# Substitution by substitution: a minibinder for an ABM domain protein

The target was an ABM domain-containing protein from Rhodobacterales.

Target sequence: MPIVAVGGLMPHPLRLGRFIALSQDSLKQASAHPGNLHAATHLFGVRAWSLTVWQDTAAMQDYARTGAHLQAMREISKVALASRFHRYPSDVVPSFAEARAVWLRAGRAD

Starting binder: SLEELEREYLDREEARLDPEKRRLFRAVRRFRFAEGRREDFTDEELDVVRDALETAARSLAGPDPERQAAAVAEKRREFDALVRQ

Folding the sequences together gives this model.
């Protein structure tokens, strides 16, 4: 069951260089991972967005717990003013607009 | 609507931040990454954003000082053009 991981982050404006370096290294790691089906970043609105899609939960977890992504998570409170990641199952690679909508709905309790 | 959800979520995020981070959060909300508008920013807030953008450009240019300087100069020109509008 493929898994979508979508992150929405507001970069710290004084740490933007480090934020970008961590983001690019994480993107390289994701794109190179054998379980990766899609990896992209987007700038939209007031946030930097990550969109990755994985063949299964195990592939996503392996990516998230190692290498450049692990380093990014260690520094996230220093390089972002706000951040949240959401994951959900999907049998297709979503558009960014679709993933953002899911992220927004998941972040809001009605 | 998604617009309402985004605004409500941003309001909640902002309210949870300490005063220094809240100020920066507000500045980023007003000076959107994709649009780069000056509208309601103070000169001090614009200086913070300009510094951040130049630092990022230097970092992304790699270790060569000449490439760093060129990247910073290009970013400075882009920022000044956006702010002038």

All structures, and all verdicts on whether binding improved, weakened or held, came from computation rather than measurement.

## 1. Leu10 to Val

Changing Leu10 to Val in the binder's first helix was expected to hurt badly. Leucine had rested against the target's Val46, and the variant could not be placed reliably on the target. Valine is shorter and less suited to a helix, so both reach and helix stability may have suffered.

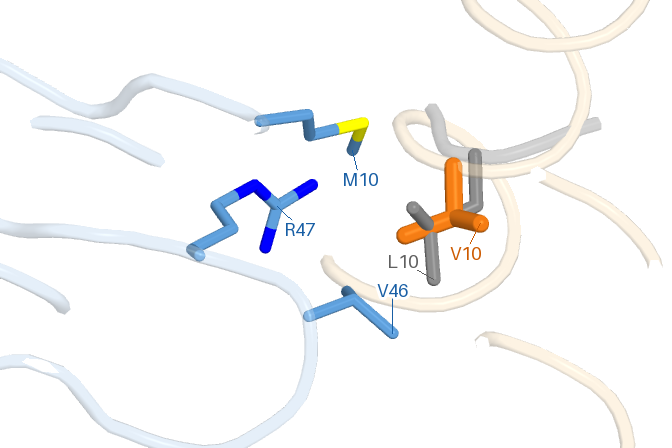
Leu10 to Val near the target's Met10, Val46 and Arg47, with the old side chain gray, the new one orange and target residues blue. Each close-up shows one of several predicted models, with close polar atoms joined by dashes; some don't hold up in repeat predictions, and the text doesn't count them.

## 2. Leu5 to Phe, Glu13 to Asp

The predicted effect of Leu5 to Phe with Glu13 to Asp, both in helix 1, was strongly negative. Leu5 had lain against the target's Arg105 and Arg108, while Glu13 formed a salt bridge with its Arg47. No dependable binding arrangement emerged. The ring may have been too bulky or the acid too short.

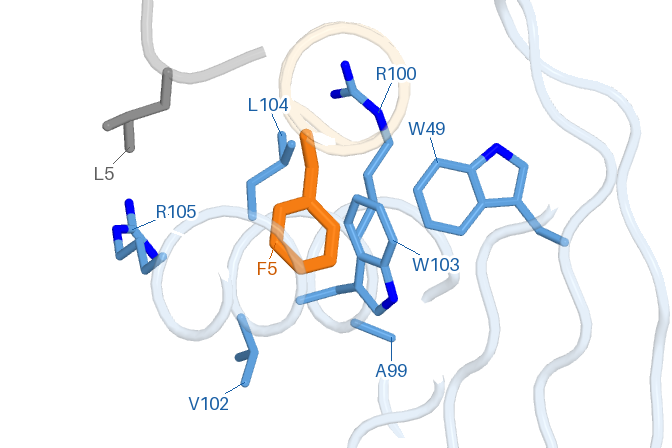
Leu5 to Phe, with the variant laid onto the earlier pose, near the target's Trp103, Leu104 and Arg105.

## 3. Arg16 to Lys, Arg32 to Gln, Asp51 to Glu, Ser59 to Ala

Together, Arg16 to Lys, Arg32 to Gln, Asp51 to Glu and Ser59 to Ala were expected to help, and all were carried forward. In helix 2, Arg32 had only grazed the target's Gly45 and Val46. Gln32 hydrogen-bonded to the backbone of target residues Phe44 and Val46 and leaned on Arg47. A neutral amide plausibly suits exposed backbone beside a positive charge.

In helix 3, position 59 moved from the target's Gly17 to its Ile20. Positions 16 and 51 had no lasting contacts before or after. This variant alone could not show which substitution mattered.

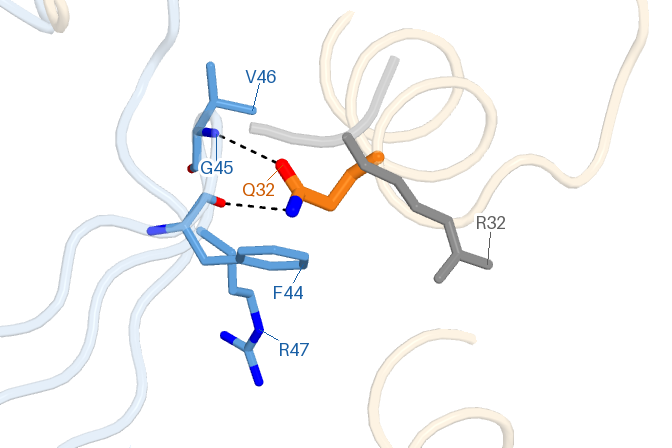
Arg32 to Gln beside the target's Phe44, Gly45, Val46 and Arg47.

## 4. Arg12 to Lys, Leu17 to Trp, Gln32 to Glu, Ala56 to Ile

Combining Arg12 to Lys, Leu17 to Trp, Gln32 to Glu and Ala56 to Ile had a large negative predicted effect, and left the binder's placement uncertain. Arg12 had sat near the target's like-charged Arg84, while Leu17 and Ala56 had touched its Leu81 and Leu43, respectively. Larger replacements could have crowded those hydrophobic contacts. Glutamate also lacks the amide hydrogens that Gln32 could donate to the target's backbone.

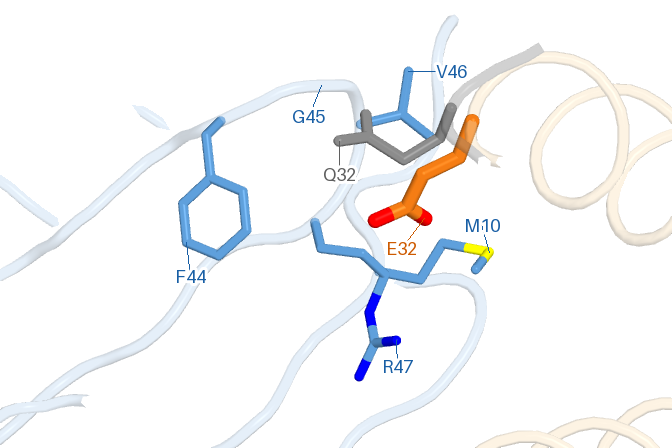
Gln32 to Glu near the target's Phe44, Gly45, Val46 and Arg47.

## 5. Ala52 to Ser, Ala59 to Met

Ala52 to Ser and Ala59 to Met, both in helix 3, had a positive predicted effect, making this the best design so far. Ala52 had nestled against the target's Pro13, and serine hydrogen-bonded to that residue's backbone. Where Ala59 had reached only the target's Ile20, methionine spread across Gly17, Ile20 and Ala21, with a backbone hydrogen bond to Gln24. A long, flexible side chain seemed well matched to this shallow helical face, though either substitution could have supplied the gain.

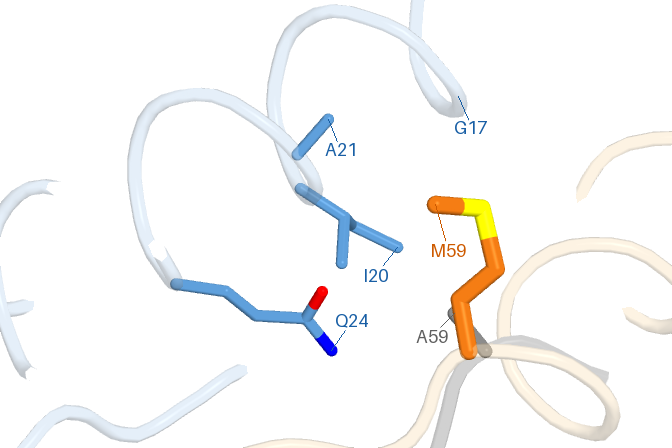
Ala59 to Met beside the target's Gly17, Ile20, Ala21 and Gln24.

## 6. Glu14 to Arg, Arg29 to Lys

Glu14 to Arg in helix 1 and Arg29 to Lys in helix 2 were expected to hurt considerably. The original residues had merely brushed the target's Met10 and Val46, respectively, and neither replacement held a contact. Elsewhere, Gln32 lost its hydrogen bond to the target's Val46, and Met59 lost touch with its Ala21 and Gln24. The damage may have been indirect, perhaps from adding positive charge near an arginine-rich surface.

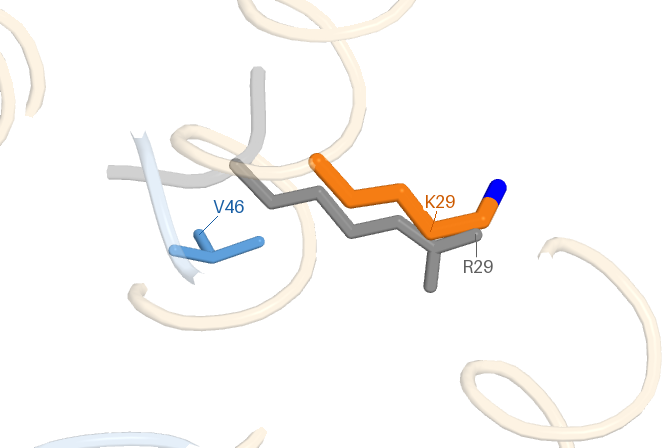
Arg29 to Lys near the target's Val46.

## 7. Lys21 to Tyr, Val48 to Trp

For Lys21 to Tyr in helix 2 with Val48 to Trp in helix 3, the predicted effect was sharply negative. Lys21 had lain on the target's Leu81, whereas tyrosine met the loop of His12, Pro13 and Leu14. Position 48 traded the target's Leu14 for Pro13. The binder shifted, drawing Val28 off that proline and Met59 off the target's Gly17 and Ala21. The rings seemingly needed more room than this loop allowed.

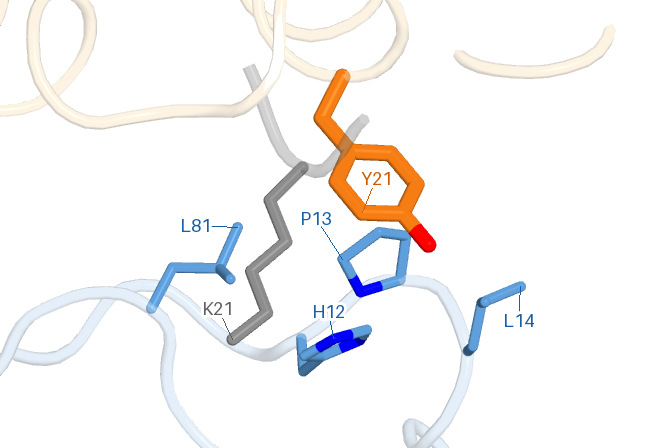
Lys21 to Tyr with the target's His12, Pro13, Leu14 and Leu81.

## 8. Tyr9 to Arg, Leu17 to Met, Leu24 to Lys, Val28 to Phe

This variant made Tyr9 to Arg, Leu17 to Met, Leu24 to Lys and Val28 to Phe, and was expected to hurt. The binder adopted a different pose. Tyr9 had rested among the target's Met10, Arg47 and Trp103, but arginine went to Ser77 and hydrogen-bonded to its backbone. Position 17 moved from the target's Leu81 to Leu14, which position 24 no longer touched. Phe28 kept the target's Pro13 but exchanged Val46 for Leu81. The new contacts apparently did not repay the lost hydrophobic ones.

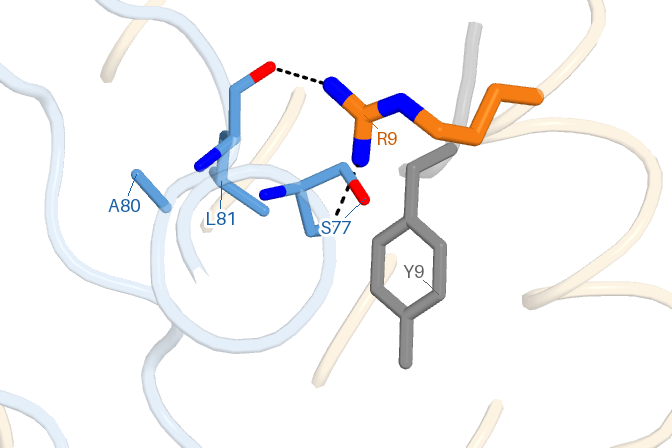
Tyr9 to Arg, with the old binder laid onto the new pose, near the target's Ser77, Ala80 and Leu81.

## 9. Glu51 to Asp, Met59 to Ser

Restoring two starting residues, Glu51 to Asp and Met59 to Ser, was expected to hurt a great deal. Position 51 stayed clear of the target either way. Serine kept only the target's Ile20, giving up Gly17, Ala21 and Gln24. That lost coverage was the likelier cause, although aspartate could also have weakened helix 3.

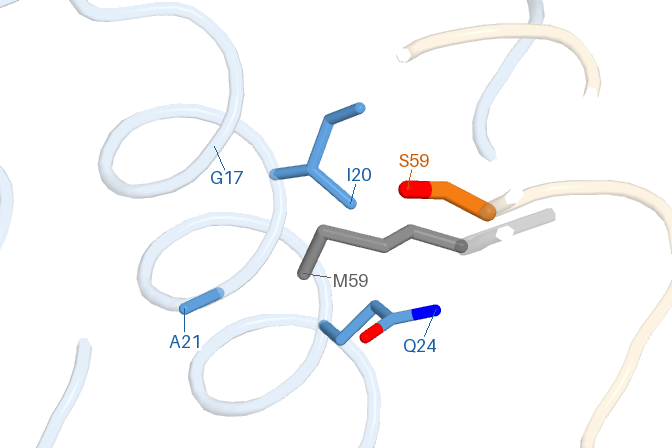
Met59 to Ser beside the target's Gly17, Ile20, Ala21 and Gln24.

## 10. Ser52 to Ala

On its own, Ser52 to Ala had a positive predicted effect and became the best design so far. The hydrogen bond to the backbone of the target's Pro13 gave way to simple nonpolar contact. Alanine favors helices, and burying a hydroxyl may have cost more than the bond returned. The result also pointed to Met59 as the source of the gain in variant 5.

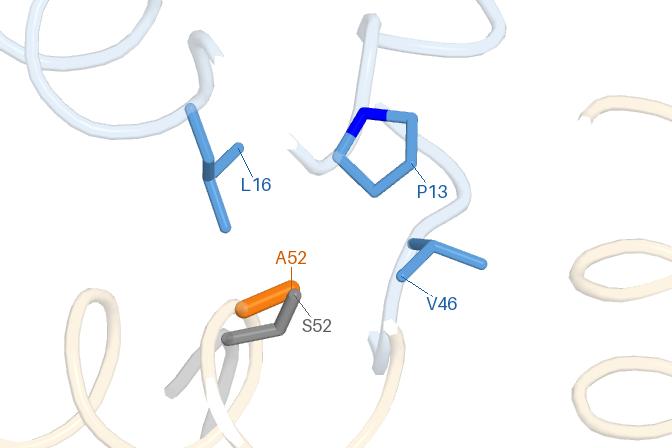
Ser52 to Ala near the target's Pro13, Leu16 and Val46.

## 11. Gln32 to Arg

Reverting Gln32 to Arg was expected to hurt severely. Glutamine had bonded to the backbone of the target's Phe44 and Val46 and lain against Val46 and Arg47. Arginine kept none of this, probably being too long and repelled by the target's Arg47. Tested alone, the reversal supported Gln32 as a major contributor.

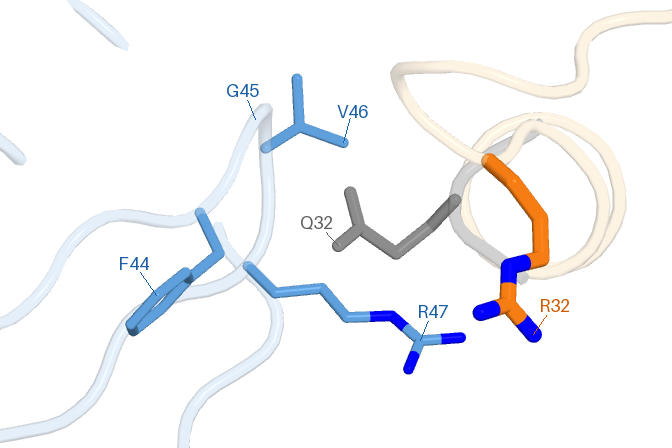
Gln32 to Arg beside the target's Phe44, Gly45, Val46 and Arg47.

## 12. Leu53 to Val

The predicted effect of Leu53 to Val in helix 3 was negative. Leucine had skimmed the target's Gly45, and valine was just as marginal near its Leu16 and Val46. Such faint contacts explained little. Helix 3 may have settled differently, since Val48 left the target's Pro13 and Lys75 left its Gly45.

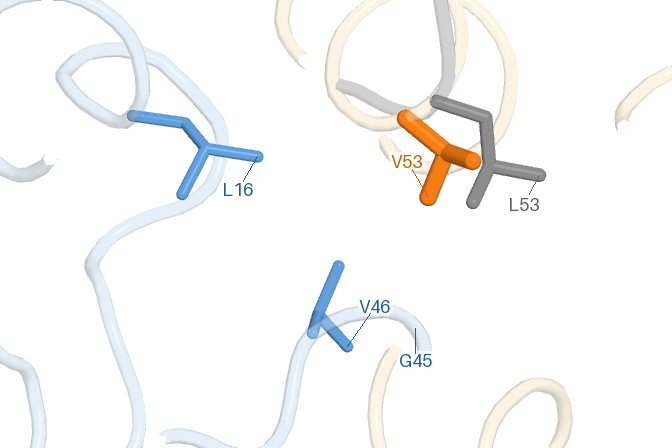
Leu53 to Val near the target's Leu16, Gly45 and Val46.

## 13. Glu8 to Val, Tyr9 to Leu, Phe25 to Leu, Gln68 to Thr

Glu8 to Val, Tyr9 to Leu, Phe25 to Leu and Gln68 to Thr were together expected to hurt greatly. No trustworthy complex resulted. Glu8 had formed a salt bridge with the target's Arg108, Tyr9 had lain against its Arg84 and Trp103, and Phe25 had covered its Met10 and Leu81. Gln68 had hardly reached the target. Removing an acid and two rings at once left the blame unresolved.

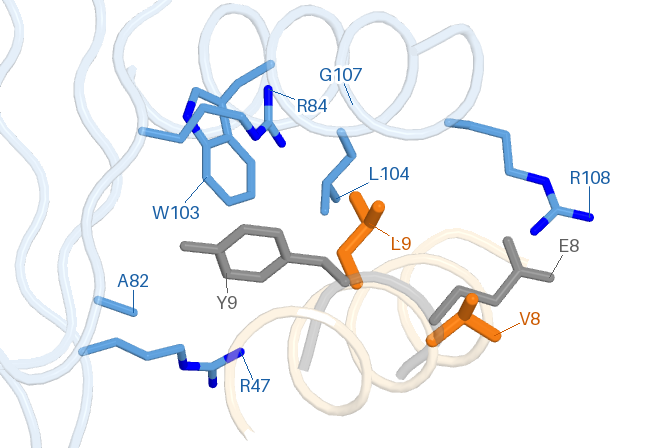
Tyr9 to Leu and Glu8 to Val near the target's Arg84, Trp103 and Arg108.

## 14. Leu5 to Ile

Leu5 to Ile had an essentially neutral predicted effect and was not kept. Isoleucine retained the target's Leu104 and Arg108, and the binder's Leu2 picked up the contact with Arg105. This site appeared to accept either aliphatic shape.

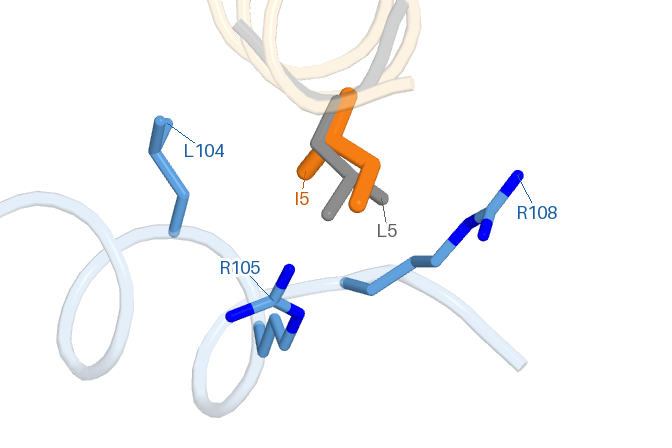
Leu5 to Ile against the target's Leu104, Arg105 and Arg108.

## 15. Glu6 to Asp, Leu60 to Val

Shortening two side chains, Glu6 to Asp and Leu60 to Val, was expected to hurt. Aspartate preserved the salt bridges to the target's Arg47 and Arg100, along with the contact to Leu104. At the end of helix 3, position 60 left the target's Leu43 for Ile20, making valine the more visible suspect.

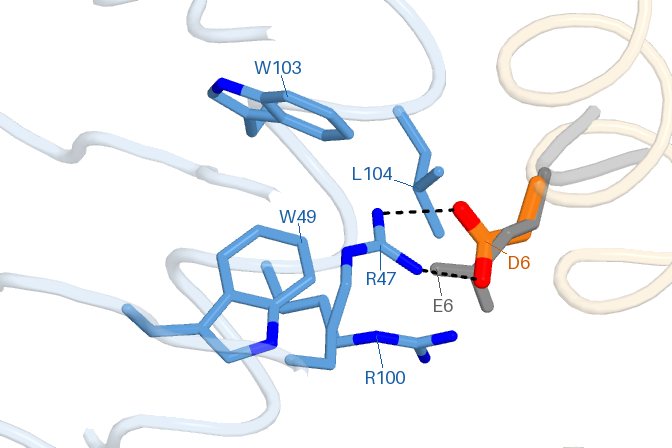
Glu6 to Asp near the target's Arg47, Arg100 and Leu104.

## 16. Phe33 to Leu, Lys75 to Arg

A negative effect was predicted for Phe33 to Leu in helix 2 with Lys75 to Arg in helix 4. Position 33 lost its faint touch on the target's Arg47. Lysine had stretched along the target's Phe44 and Gly45, while arginine kept only Gly45. Gln32 also stopped leaning on the target's Val46, suggesting a looser fit around that stretch.

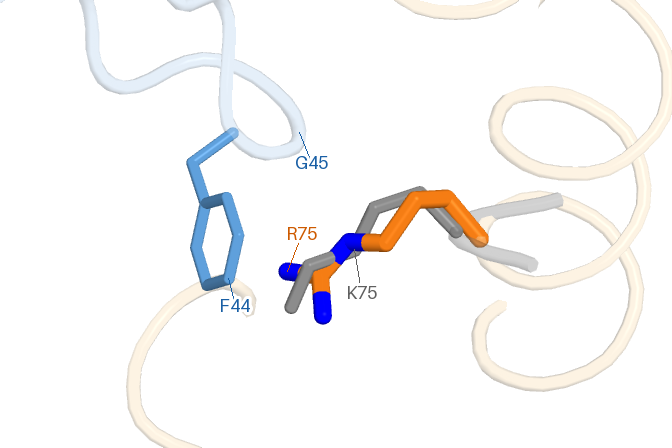
Lys75 to Arg beside the target's Phe44 and Gly45.

## 17. Leu24 to Asp, Phe25 to Ile, Leu53 to Ile, Leu60 to Phe

Leu24 to Asp, Phe25 to Ile, Leu53 to Ile and Leu60 to Phe had a heavily negative predicted effect, with no credible pose. Leu24 had bordered the target's His12, Pro13 and Leu81, a largely nonpolar setting for an acid. Phe25 had covered the target's Met10 and Leu81, Leu53 had skimmed its Gly45, and Leu60 had met its Leu43. Any of these substitutions could have contributed.

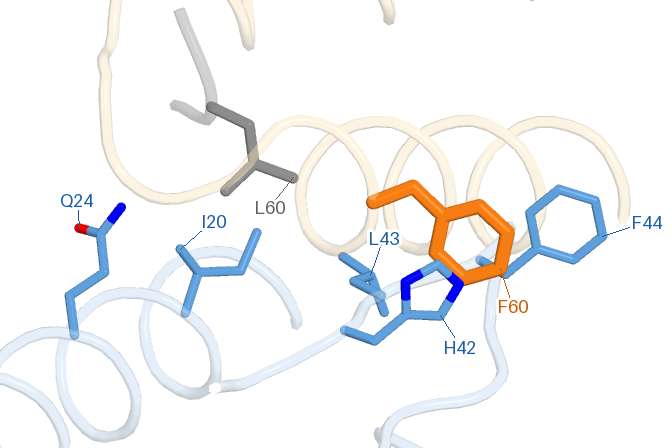
Leu60 to Phe, with the variant laid onto the earlier pose, near the target's Ile20, Leu43 and Phe44.

## 18. Leu60 to Val

By itself, Leu60 to Val was expected to hurt substantially. Valine again touched the target's Ile20 instead of Leu43, which it was probably too short to reach. This substitution was therefore enough to explain the decline in variant 15 without blaming Asp6.

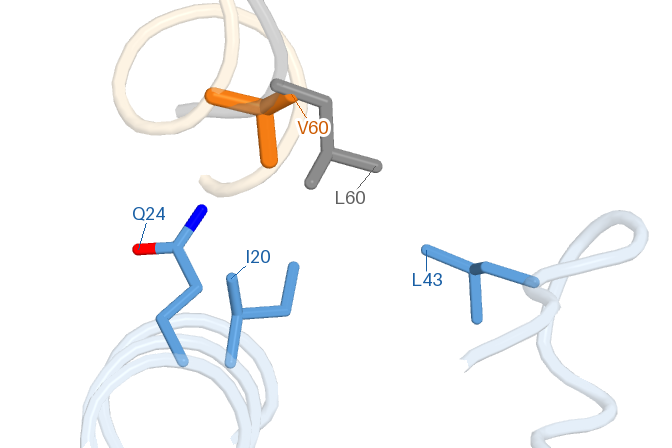
Leu60 to Val near the target's Ile20, Gln24 and Leu43.

## 19. Leu60 to Tyr

Leu60 to Tyr was expected to make little difference and was not adopted. Tyrosine kept the target's Leu43 and added Ile20, while Gln32 and Lys75 lost some contact with its Val46 and Gly45, respectively. Reaching Leu43 seemed to matter more than adding bulk.

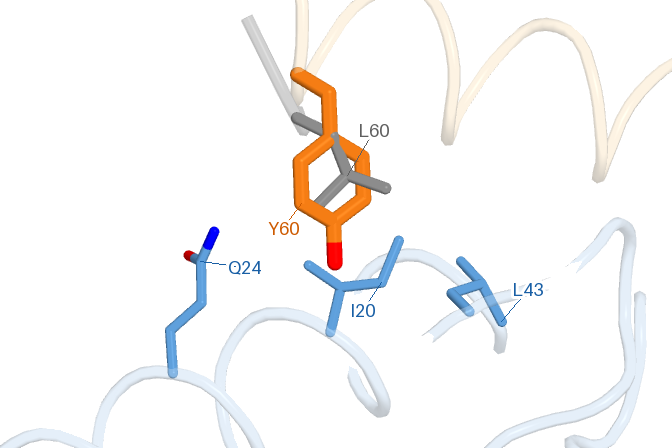
Leu60 to Tyr near the target's Ile20, Gln24 and Leu43.

## What the predictions favor

The best design overall was variant 10, whose predicted binding was far better than the start's, in a confidently modelled complex. It differed by Arg16 to Lys, Arg32 to Gln, Asp51 to Glu and Ser59 to Met.

Final binder: SLEELEREYLDREEAKLDPEKRRLFRAVRRFQFAEGRREDFTDEELDVVREALETAARMLAGPDPERQAAAVAEKRREFDALVRQ

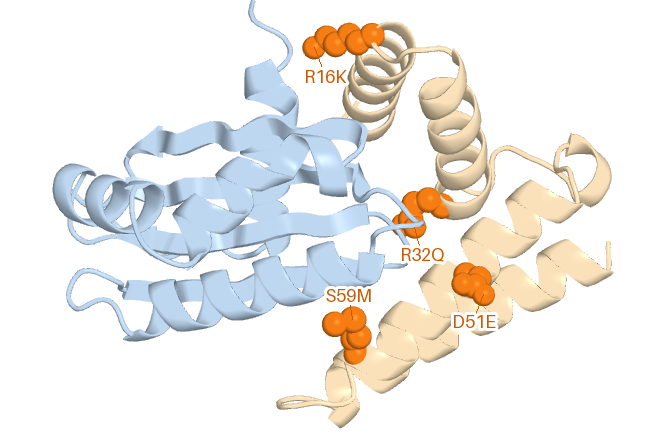
The final complex, with the target pale blue, the binder pale orange and the side chains that differ from the start as orange spheres.

The predictions most clearly favored glutamine at binder position 32, bonding to the backbone of the target's Phe44 and Val46, and methionine at 59, covering its Gly17, Ile20 and Ala21. They preferred alanine to serine at 52, against the target's Pro13. Position 60 needed enough length to reach the target's Leu43, which leucine and tyrosine both had.

Helix 1 paired acids at 6 and 8 with the target's Arg47, Arg100 and Arg108, and accepted leucine or isoleucine at 5. The rings of Tyr9 and Phe25, and Lys75 along the target's Phe44 and Gly45, looked worth keeping, though they were only changed in combinations.

The predictions argued against arginine at 32 and against valine in place of leucine at 10, 53 or 60. Less certainly, they also disfavored added positive charge on the binder and large rings crowding the target's loop around Pro13.